A methionine on a loop stands out at this site, with aromatic rings and acidic side chains nearby. It belongs to the target, a LysR substrate-binding domain-containing protein from Campylobacterota. All structures and binding effects here are computed predictions, not measurements.

Target sequence: MSLEQEKRFRIGASHTIGSYVLPGEVIDTLHREVDQKIKLTIAPCDEIVEALTSDKLDLGFIEFPVMDENLCFTEWMHDEMVLCSKKQLPSFLGERDLNHCRLICREKEALERQFIENFLEDEGLFSYDFAAIREMDNPTAIIQSIKWSKPHAEITSVAIVSKLSIEYELKYNDLHASMIHGKPLMRTFYVVYKESLLERFDLASLKLASCAVVG

Starting minibinder sequence: SREFAIYSLKADRIYLKLRAGDEKAEKLIKAIIKKFGLDEFTIESLKDLKNFQKLMLQVYRRYFEEEKK

Here is the predicted structure of the unmutated complex.
Amino acid sequence: MSLEQEKRFRIGASHTIGSYVLPGEVIDTLHREVDQKIKLTIAPCDEIVEALTSDKLDLGFIEFPVMDENLCFTEWMHDEMVLCSKKQLPSFLGERDLNHCRLICREKEALERQFIENFLEDEGLFSYDFAAIREMDNPTAIIQSIKWSKPHAEITSVAIVSKLSIEYELKYNDLHASMIHGKPLMRTFYVVYKESLLERFDLASLKLASCAVVG
Amino acid sequence: SREFAIYSLKADRIYLKLRAGDEKAEKLIKAIIKKFGLDEFTIESLKDLKNFQKLMLQVYRRYFEEEKK
């Protein structure tokens, strides 16, 4: 066995993508196409970009593209974020509904937090429109906090999360989704790499160049 | 840096709106092109992500240089 056969294909992904999107079919497809062992590291988007530029990663998956002139960013998938609750709420929520909710969200330093606050501001809403704020630094912990919250509580615990991260719970009515002002909150997942990766692989061969819908 | 990461997030948001034909995003980008003399960019060329990122990186560099003065 040679050193090349022991070398791993190093993938970095943000928490949502690395936890809820890549495991399963996407990783299995990459493994078959790359013909190398896969190492998946979950990290913040800025750390993934830095690791790519310093050759500590081969391929990255992020939702908040920190620009770098030495990297290529390819649009891969779209993601819808929804307001998630244990008990069913109205499908469309306004300010008065939010006044009775505790928002469980990321810390102020997280780009996801800033992304969500930008959406709220566009709708004329702010963190203080919620009855309370609770911070957690892990998206999965946030989801679990909603999942195990008491549905009869006076203040309803809610979070704005990727629909992909709660697909199973939505299917079985274990969790419920609402939209603020009936407005979708959409983002794009990007595949990030050095141009030199294309000397070894075509993104279409890796099934990562789908700009989604072909009409 | 965190400041650049936040700038990148705002840039991506503008890009997605520009791709969707948002008139406010087009007006903002036209104003930026005019302010910084970046006439090589057009709205149509900026609907390509690579071109859009080139614009926003040039804007960031020029803003940073203006702050040093």

The 69-residue binder surrounds that methionine, M67, with side chains from its helices 1 and 4. Each mutant is built on the current lead, initially the starting design, and compared with it.

## Mutant 1

Problem: Can the R61→L mutant out-bind the current lead?

Solution: No, it is predicted to fall far short and is dropped. R61, on helix 4, forms a salt bridge with the target's E69. Leucine cannot pair with that charge, and no reliable binding pose emerges, suggesting that the bridge is an anchor.

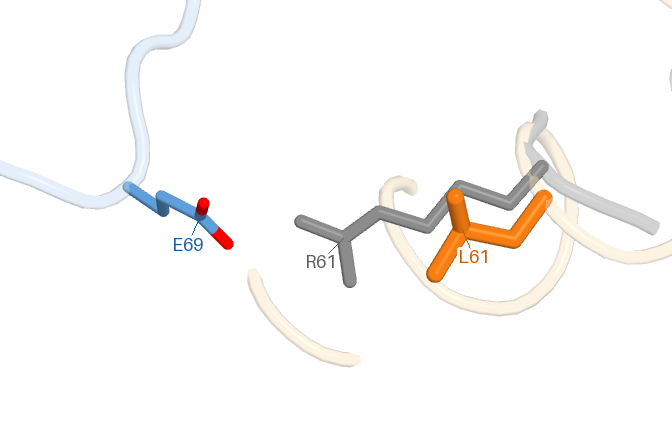
R61→L near the target's E69, with the mutant laid onto the earlier pose (old side chain gray, new orange, target residues blue). Here and below, any dashes link polar atoms that lie close in one sampled model; the text goes by what most predictions agree on, which may be fewer bonds.

## Mutant 2

Problem: Are I6→T and S8→N tolerated without loss of affinity?

Solution: No, much predicted affinity is lost, and the lead stays. On helix 1, I6 only grazes the target's L111, while S8 nestles against V66 and M67 and hydrogen-bonds to the M67 backbone. The mutant has no dependable pose. Asparagine may crowd serine's space, but neither substitution is tested alone.

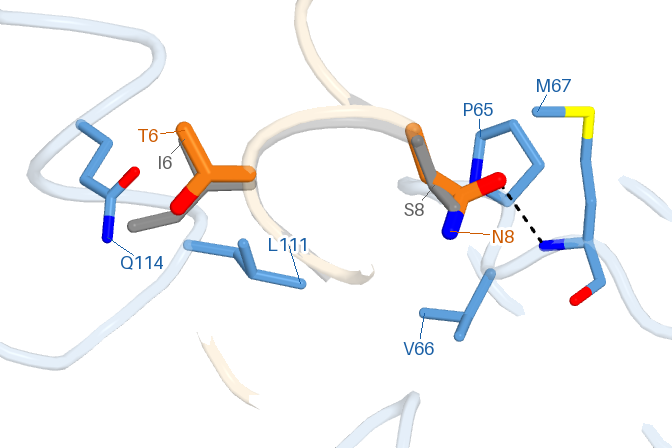
S8→N and I6→T beside the target's V66, M67 and L111.

## Mutant 3

Problem: Are R2→K and L55→M a gain-of-affinity pair?

Solution: No, they reduce predicted affinity and are discarded. R2, on helix 1, hydrogen-bonds to the target's backbone at K108 and E109; lysine merely rests against E109. Position 55, on helix 4, makes no lasting target contact either way. The pose moves, and the binder's Y15 loses its hydrogen bond to the target's E75.

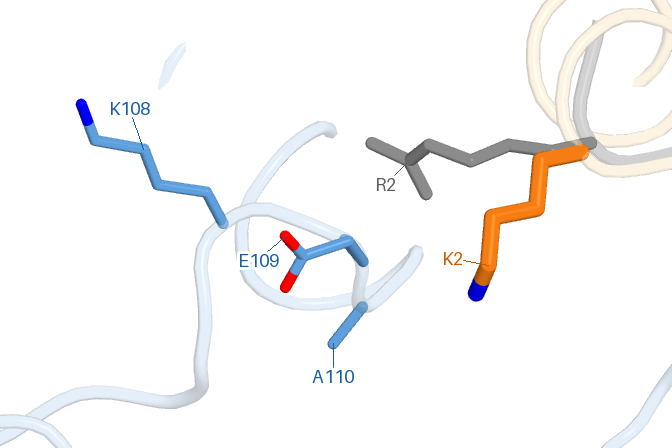
R2→K beside the target's K108, E109 and A110.

## Mutant 4

Problem: Is this binder improved by L9→Q, R13→E and K17→R?

Solution: It appears not; predicted binding worsens sharply, so the lead stays. Along helix 1, L9 lies against the target's F64, Q114 and F115, while R13 and K17 form salt bridges with D122. The mutant finds no convincing pose. Glutamate facing D122 could be repelled, though the substitutions cannot be separated here.

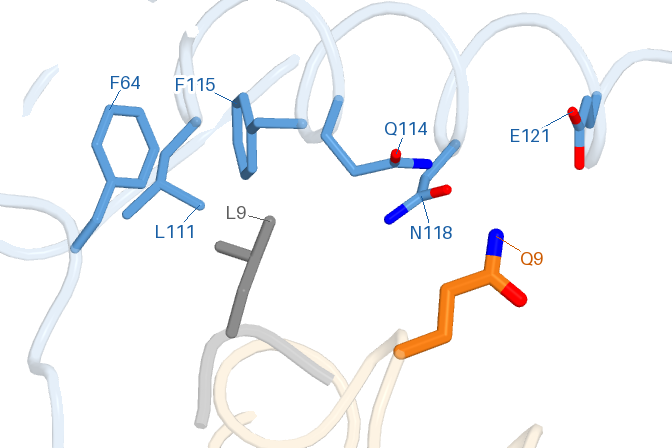
L9→Q near the target's F64, Q114 and F115, with the mutant laid onto the earlier pose.

## Mutant 5

Problem: I'm deciding whether to order the R2→I, L16→G mutant. Does it bind better or worse than the current lead?

Solution: Worse; predicted binding drops, and it is set aside. Isoleucine gives up R2's backbone hydrogen bonds and just brushes the target's E109. Glycine removes L16's faint contact with the target's T188 and Y190, and may also loosen helix 1. Either substitution could be responsible.

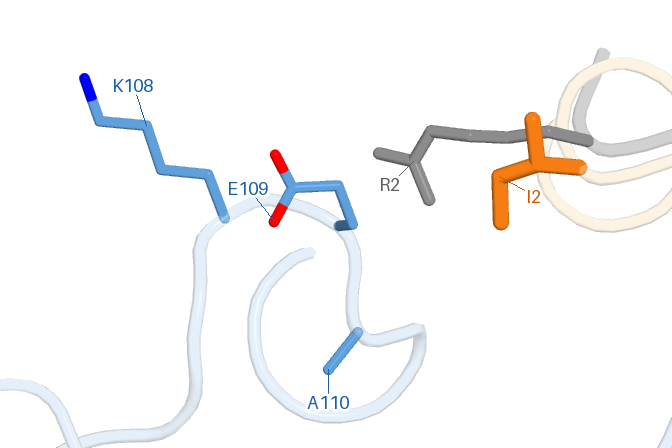
R2→I beside the target's K108 and E109.

## Mutant 6

Problem: Can L16→Q out-bind the current lead?

Solution: Yes, it is predicted to, and it becomes the lead. Where leucine skims the target's T188 and Y190, glutamine hydrogen-bonds to Y190. Both strand residues carry hydroxyl groups, which probably makes an amide the better partner.

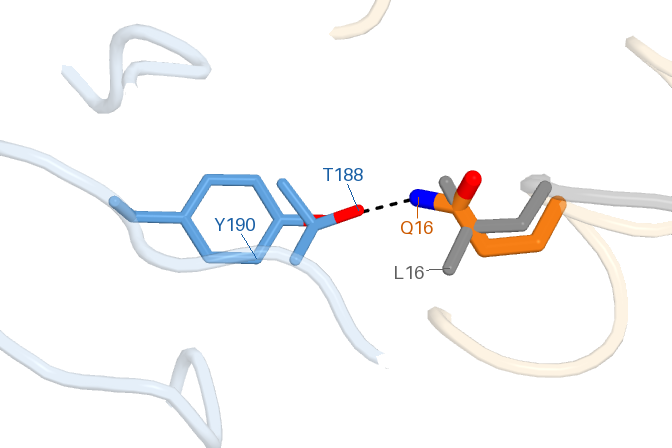
L16→Q beside the target's T188 and Y190.

## Mutant 7

Problem: Are I6→Y and Q16→N tolerated without loss of affinity?

Solution: No, predicted affinity falls, and neither is kept. Tyrosine leans more firmly on the target's L111 and hydrogen-bonds to the E109 backbone, but the binder's A5 leaves the target's V66. Asparagine loses the hydrogen bond to Y190, plausibly because it is shorter than glutamine, although tyrosine may share the blame.

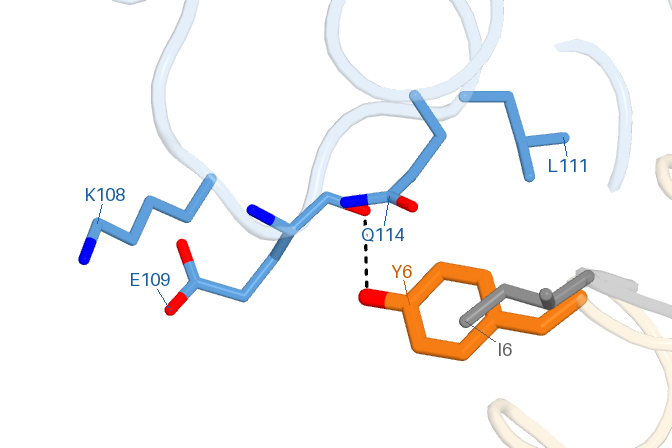
I6→Y near the target's E109 and L111.

## Mutant 8

Problem: Is D12→Y a gain-of-affinity substitution?

Solution: No, predicted affinity is about unchanged, and D12 stays. Both side chains, on helix 1, touch the target's P65 and hydrogen-bond to Y190. Elsewhere, gains and losses seem to cancel: the binder's R13 gains a hydrogen bond to the target's N118, for example, while Y15 and Q16 lose theirs to E75 and Y190.

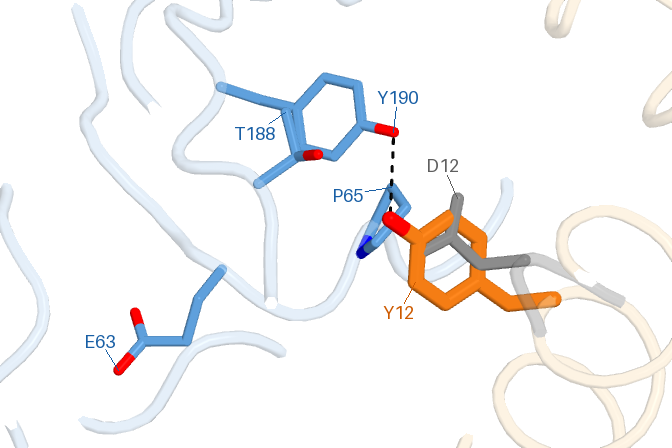
D12→Y beside the target's P65 and Y190.

## Mutant 9

Problem: Is this binder improved by R2→K alone?

Solution: It appears not; predicted binding hardly changes, and R2 stays. Lysine still touches the target's E109, and the backbone hydrogen bond moves from K108 to E109. This casts suspicion on L55→M in mutant 3, although the lead has since changed.

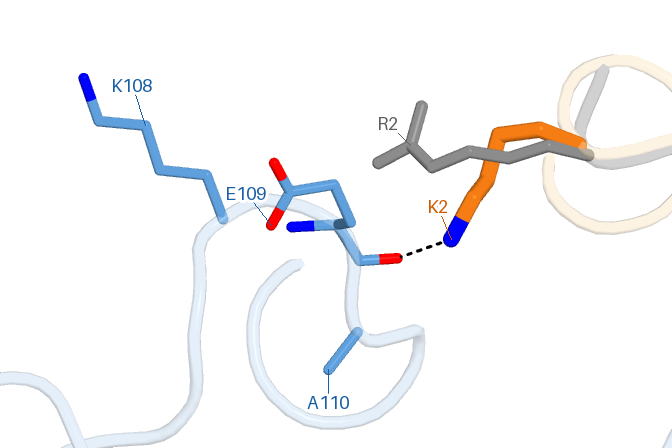
R2→K next to the target's K108 and E109.

## Mutant 10

Problem: I'm considering the D12→E, R19→K mutant. Does it bind better or worse than the current lead?

Solution: Better; predicted binding improves, and both substitutions are carried forward. Glutamate keeps aspartate's contact with the target's P65 and its hydrogen bond to Y190. Lysine, on helix 1, keeps arginine's salt bridge with the target's E75. The unchanged partners do not explain the gain, and neither substitution can claim it alone.

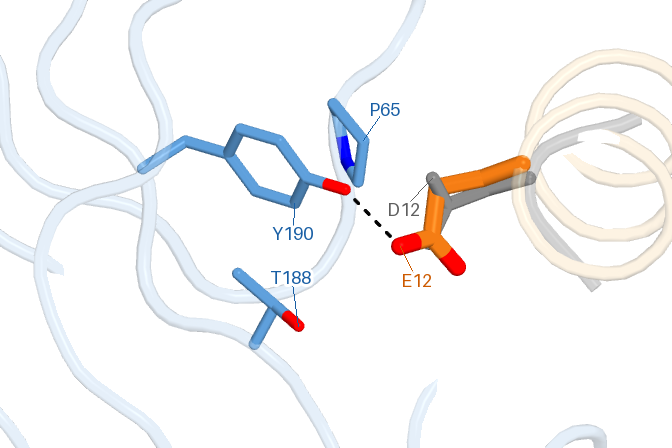
D12→E beside the target's P65 and Y190.

## Mutant 11

Problem: Can a mutant with L9→Q, L49→F and K50→N out-bind the current lead?

Solution: Yes, the prediction favors it, and it takes the lead. Q9 leaves the target's F64 but stays against Q114 and F115, adding hydrogen bonds to the L111 and F115 backbone. On helix 4, F49 extends leucine's contact with the target's F73 and Y190 to P65 and M67, a greasy surface suited to a ring. N50 meets the target's C72 and F73 and hydrogen-bonds to the F73 backbone, where lysine had no stable contact.

The binder's Q16 also gains a hydrogen bond to the target's T188. Credit belongs to the combination, but L9→Q, also present in mutant 4, can evidently be accommodated.

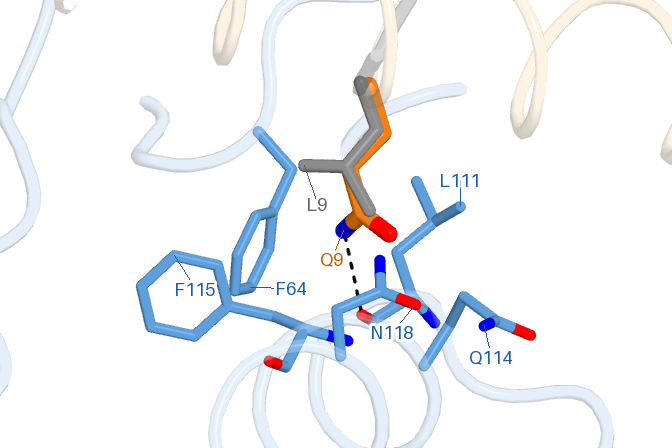
L9→Q among the target's L111, Q114 and F115.

## Mutant 12

Problem: Are Y7→F, F49→W and L57→F tolerated without loss of affinity?

Solution: Yes, predicted affinity holds about level, though the lead stays. F7, on helix 1, keeps contact with the target's M67. W49 trades Y190 for V66, hydrogen-bonding to its backbone, and F57, on helix 4, adds D68 to M67 and E69. The binder's R13 gains polar links, but F4 and S8 lose the target's V66, and A5 loses L111, perhaps offsetting the gains.

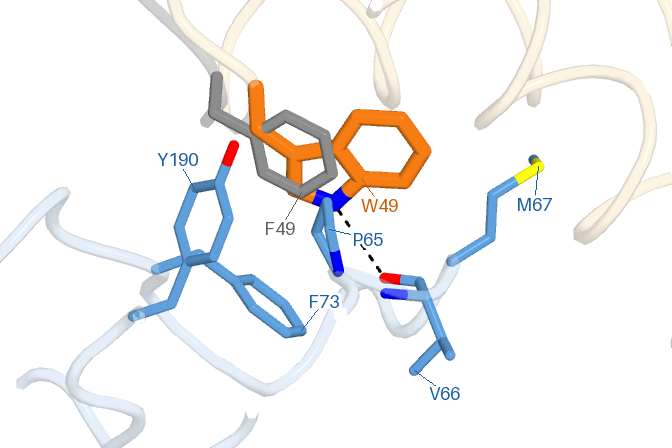
F49→W among the target's P65, V66, M67, F73 and Y190.

## Mutant 13

Problem: Is R2→Q a gain-of-affinity substitution?

Solution: No, predicted affinity is much the same, and R2 stays. In this lead, arginine scarcely reaches the target's E109. Glutamine hydrogen-bonds to the E109 backbone without evident benefit, suggesting that this edge of the interface contributes little.

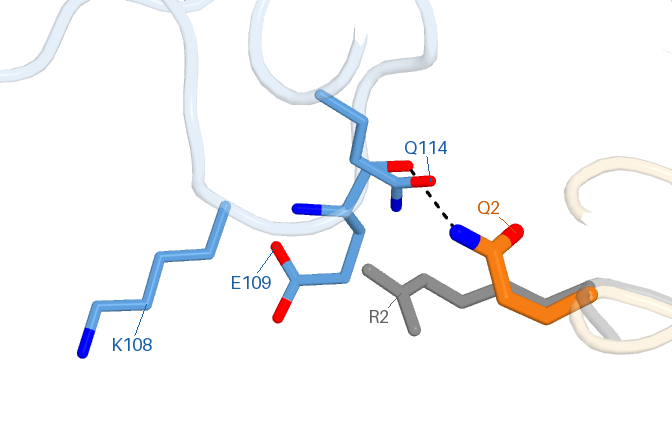
R2→Q beside the target's K108 and E109.

## Mutant 14

Problem: Is this binder improved by E12→F?

Solution: It appears not; predicted binding is similar, and E12 stays. Phenylalanine cannot make the hydrogen bond to the target's Y190, but it still touches P65 and Y190 and reaches F64. Ring contact may replace the bond. Elsewhere, the binder's Q9 and R13 gain contacts while F4, A5 and S8 lose some.

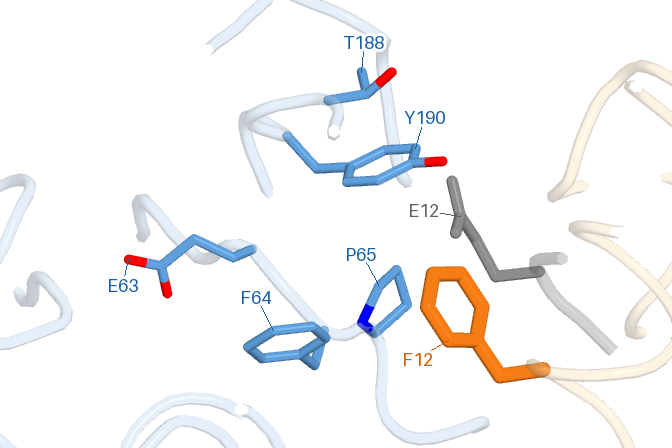
E12→F beside the target's F64, P65 and Y190.

## Mutant 15

Problem: I'm weighing an order for the F4→H, R13→L, F49→G mutant. Does it bind better or worse than the current lead?

Solution: Far worse; predicted binding plunges, and the lead stays. On helix 1, H4 exchanges phenylalanine's contact with the target's V66 and M67 for a hydrogen bond to the M67 backbone. L13 touches the target's F115 and N118 but forfeits the D122 salt bridge. G49 loses the ring's entire contact surface, and neighboring N50 loses its backbone hydrogen bond. Any of these could contribute.

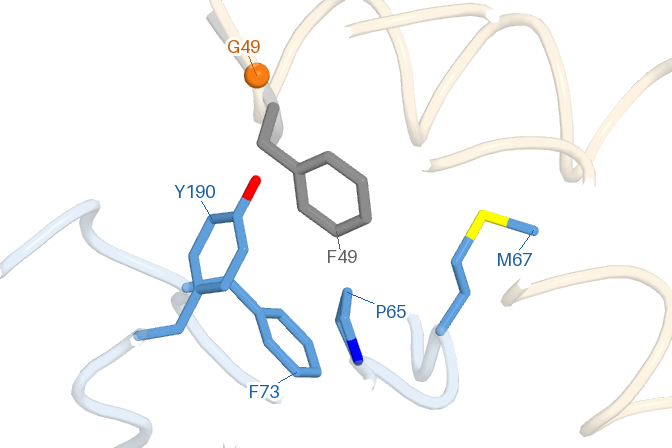
F49→G facing the target's P65, M67, F73 and Y190.

## Mutant 16

Problem: Can a mutant with E12→V, K19→Y and M56→F out-bind the current lead?

Solution: No, it is predicted to fall short and is dropped. V12 touches the target's P65 and M67 but loses Y190. Y19 reduces the salt bridge with the target's E75 to a hydrogen bond, while F56, on helix 4, keeps contact with M67. The binder shifts, and its F4 leaves the target's V66 and M67. No single cause is isolated.

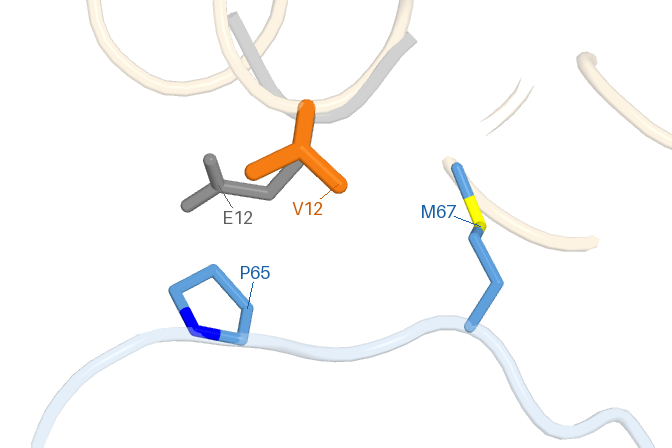
E12→V near the target's P65 and M67, with the old binder laid onto the new pose.

## What this target favors

The best design is mutant 11, carrying L9→Q, D12→E, L16→Q, R19→K, L49→F and K50→N. It is predicted to bind far better than the start, with a confidently modelled interface.

Final sequence: SREFAIYSQKAERIYQKLKAGDEKAEKLIKAIIKKFGLDEFTIESLKDFNNFQKLMLQVYRRYFEEEKK

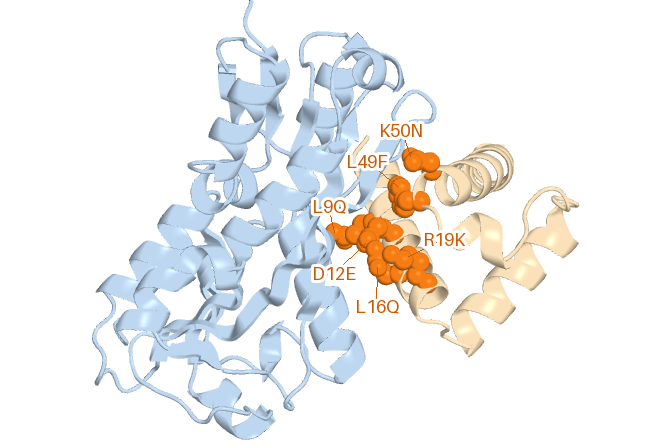
The final complex, with the target pale blue, the binder pale orange and side chains that differ from the start as orange spheres.

The predictions favor enclosing the target's M67 loop with largely nonpolar side chains: the binder's F4, Y7, A11, F49, M56 and L57. Small S8 and the amides Q9, N50 and Q53 supply hydrogen bonds to the target's backbone. Binder position 16 favors glutamine, which reaches the target's T188 and Y190. Position 12 accepts acidic or aromatic side chains that touch both P65 and Y190, and position 2 accepts several long polar ones.

The models also favor positive charges at binder positions 13, 19 and 61, opposite the target's D122, E75 and E69. Replacing R61 with leucine is the clearest thing to avoid. On evidence from combined substitutions only, they also discourage removing the positive charge at 13 or 19, enlarging S8, shortening Q16 and stripping the ring from position 49.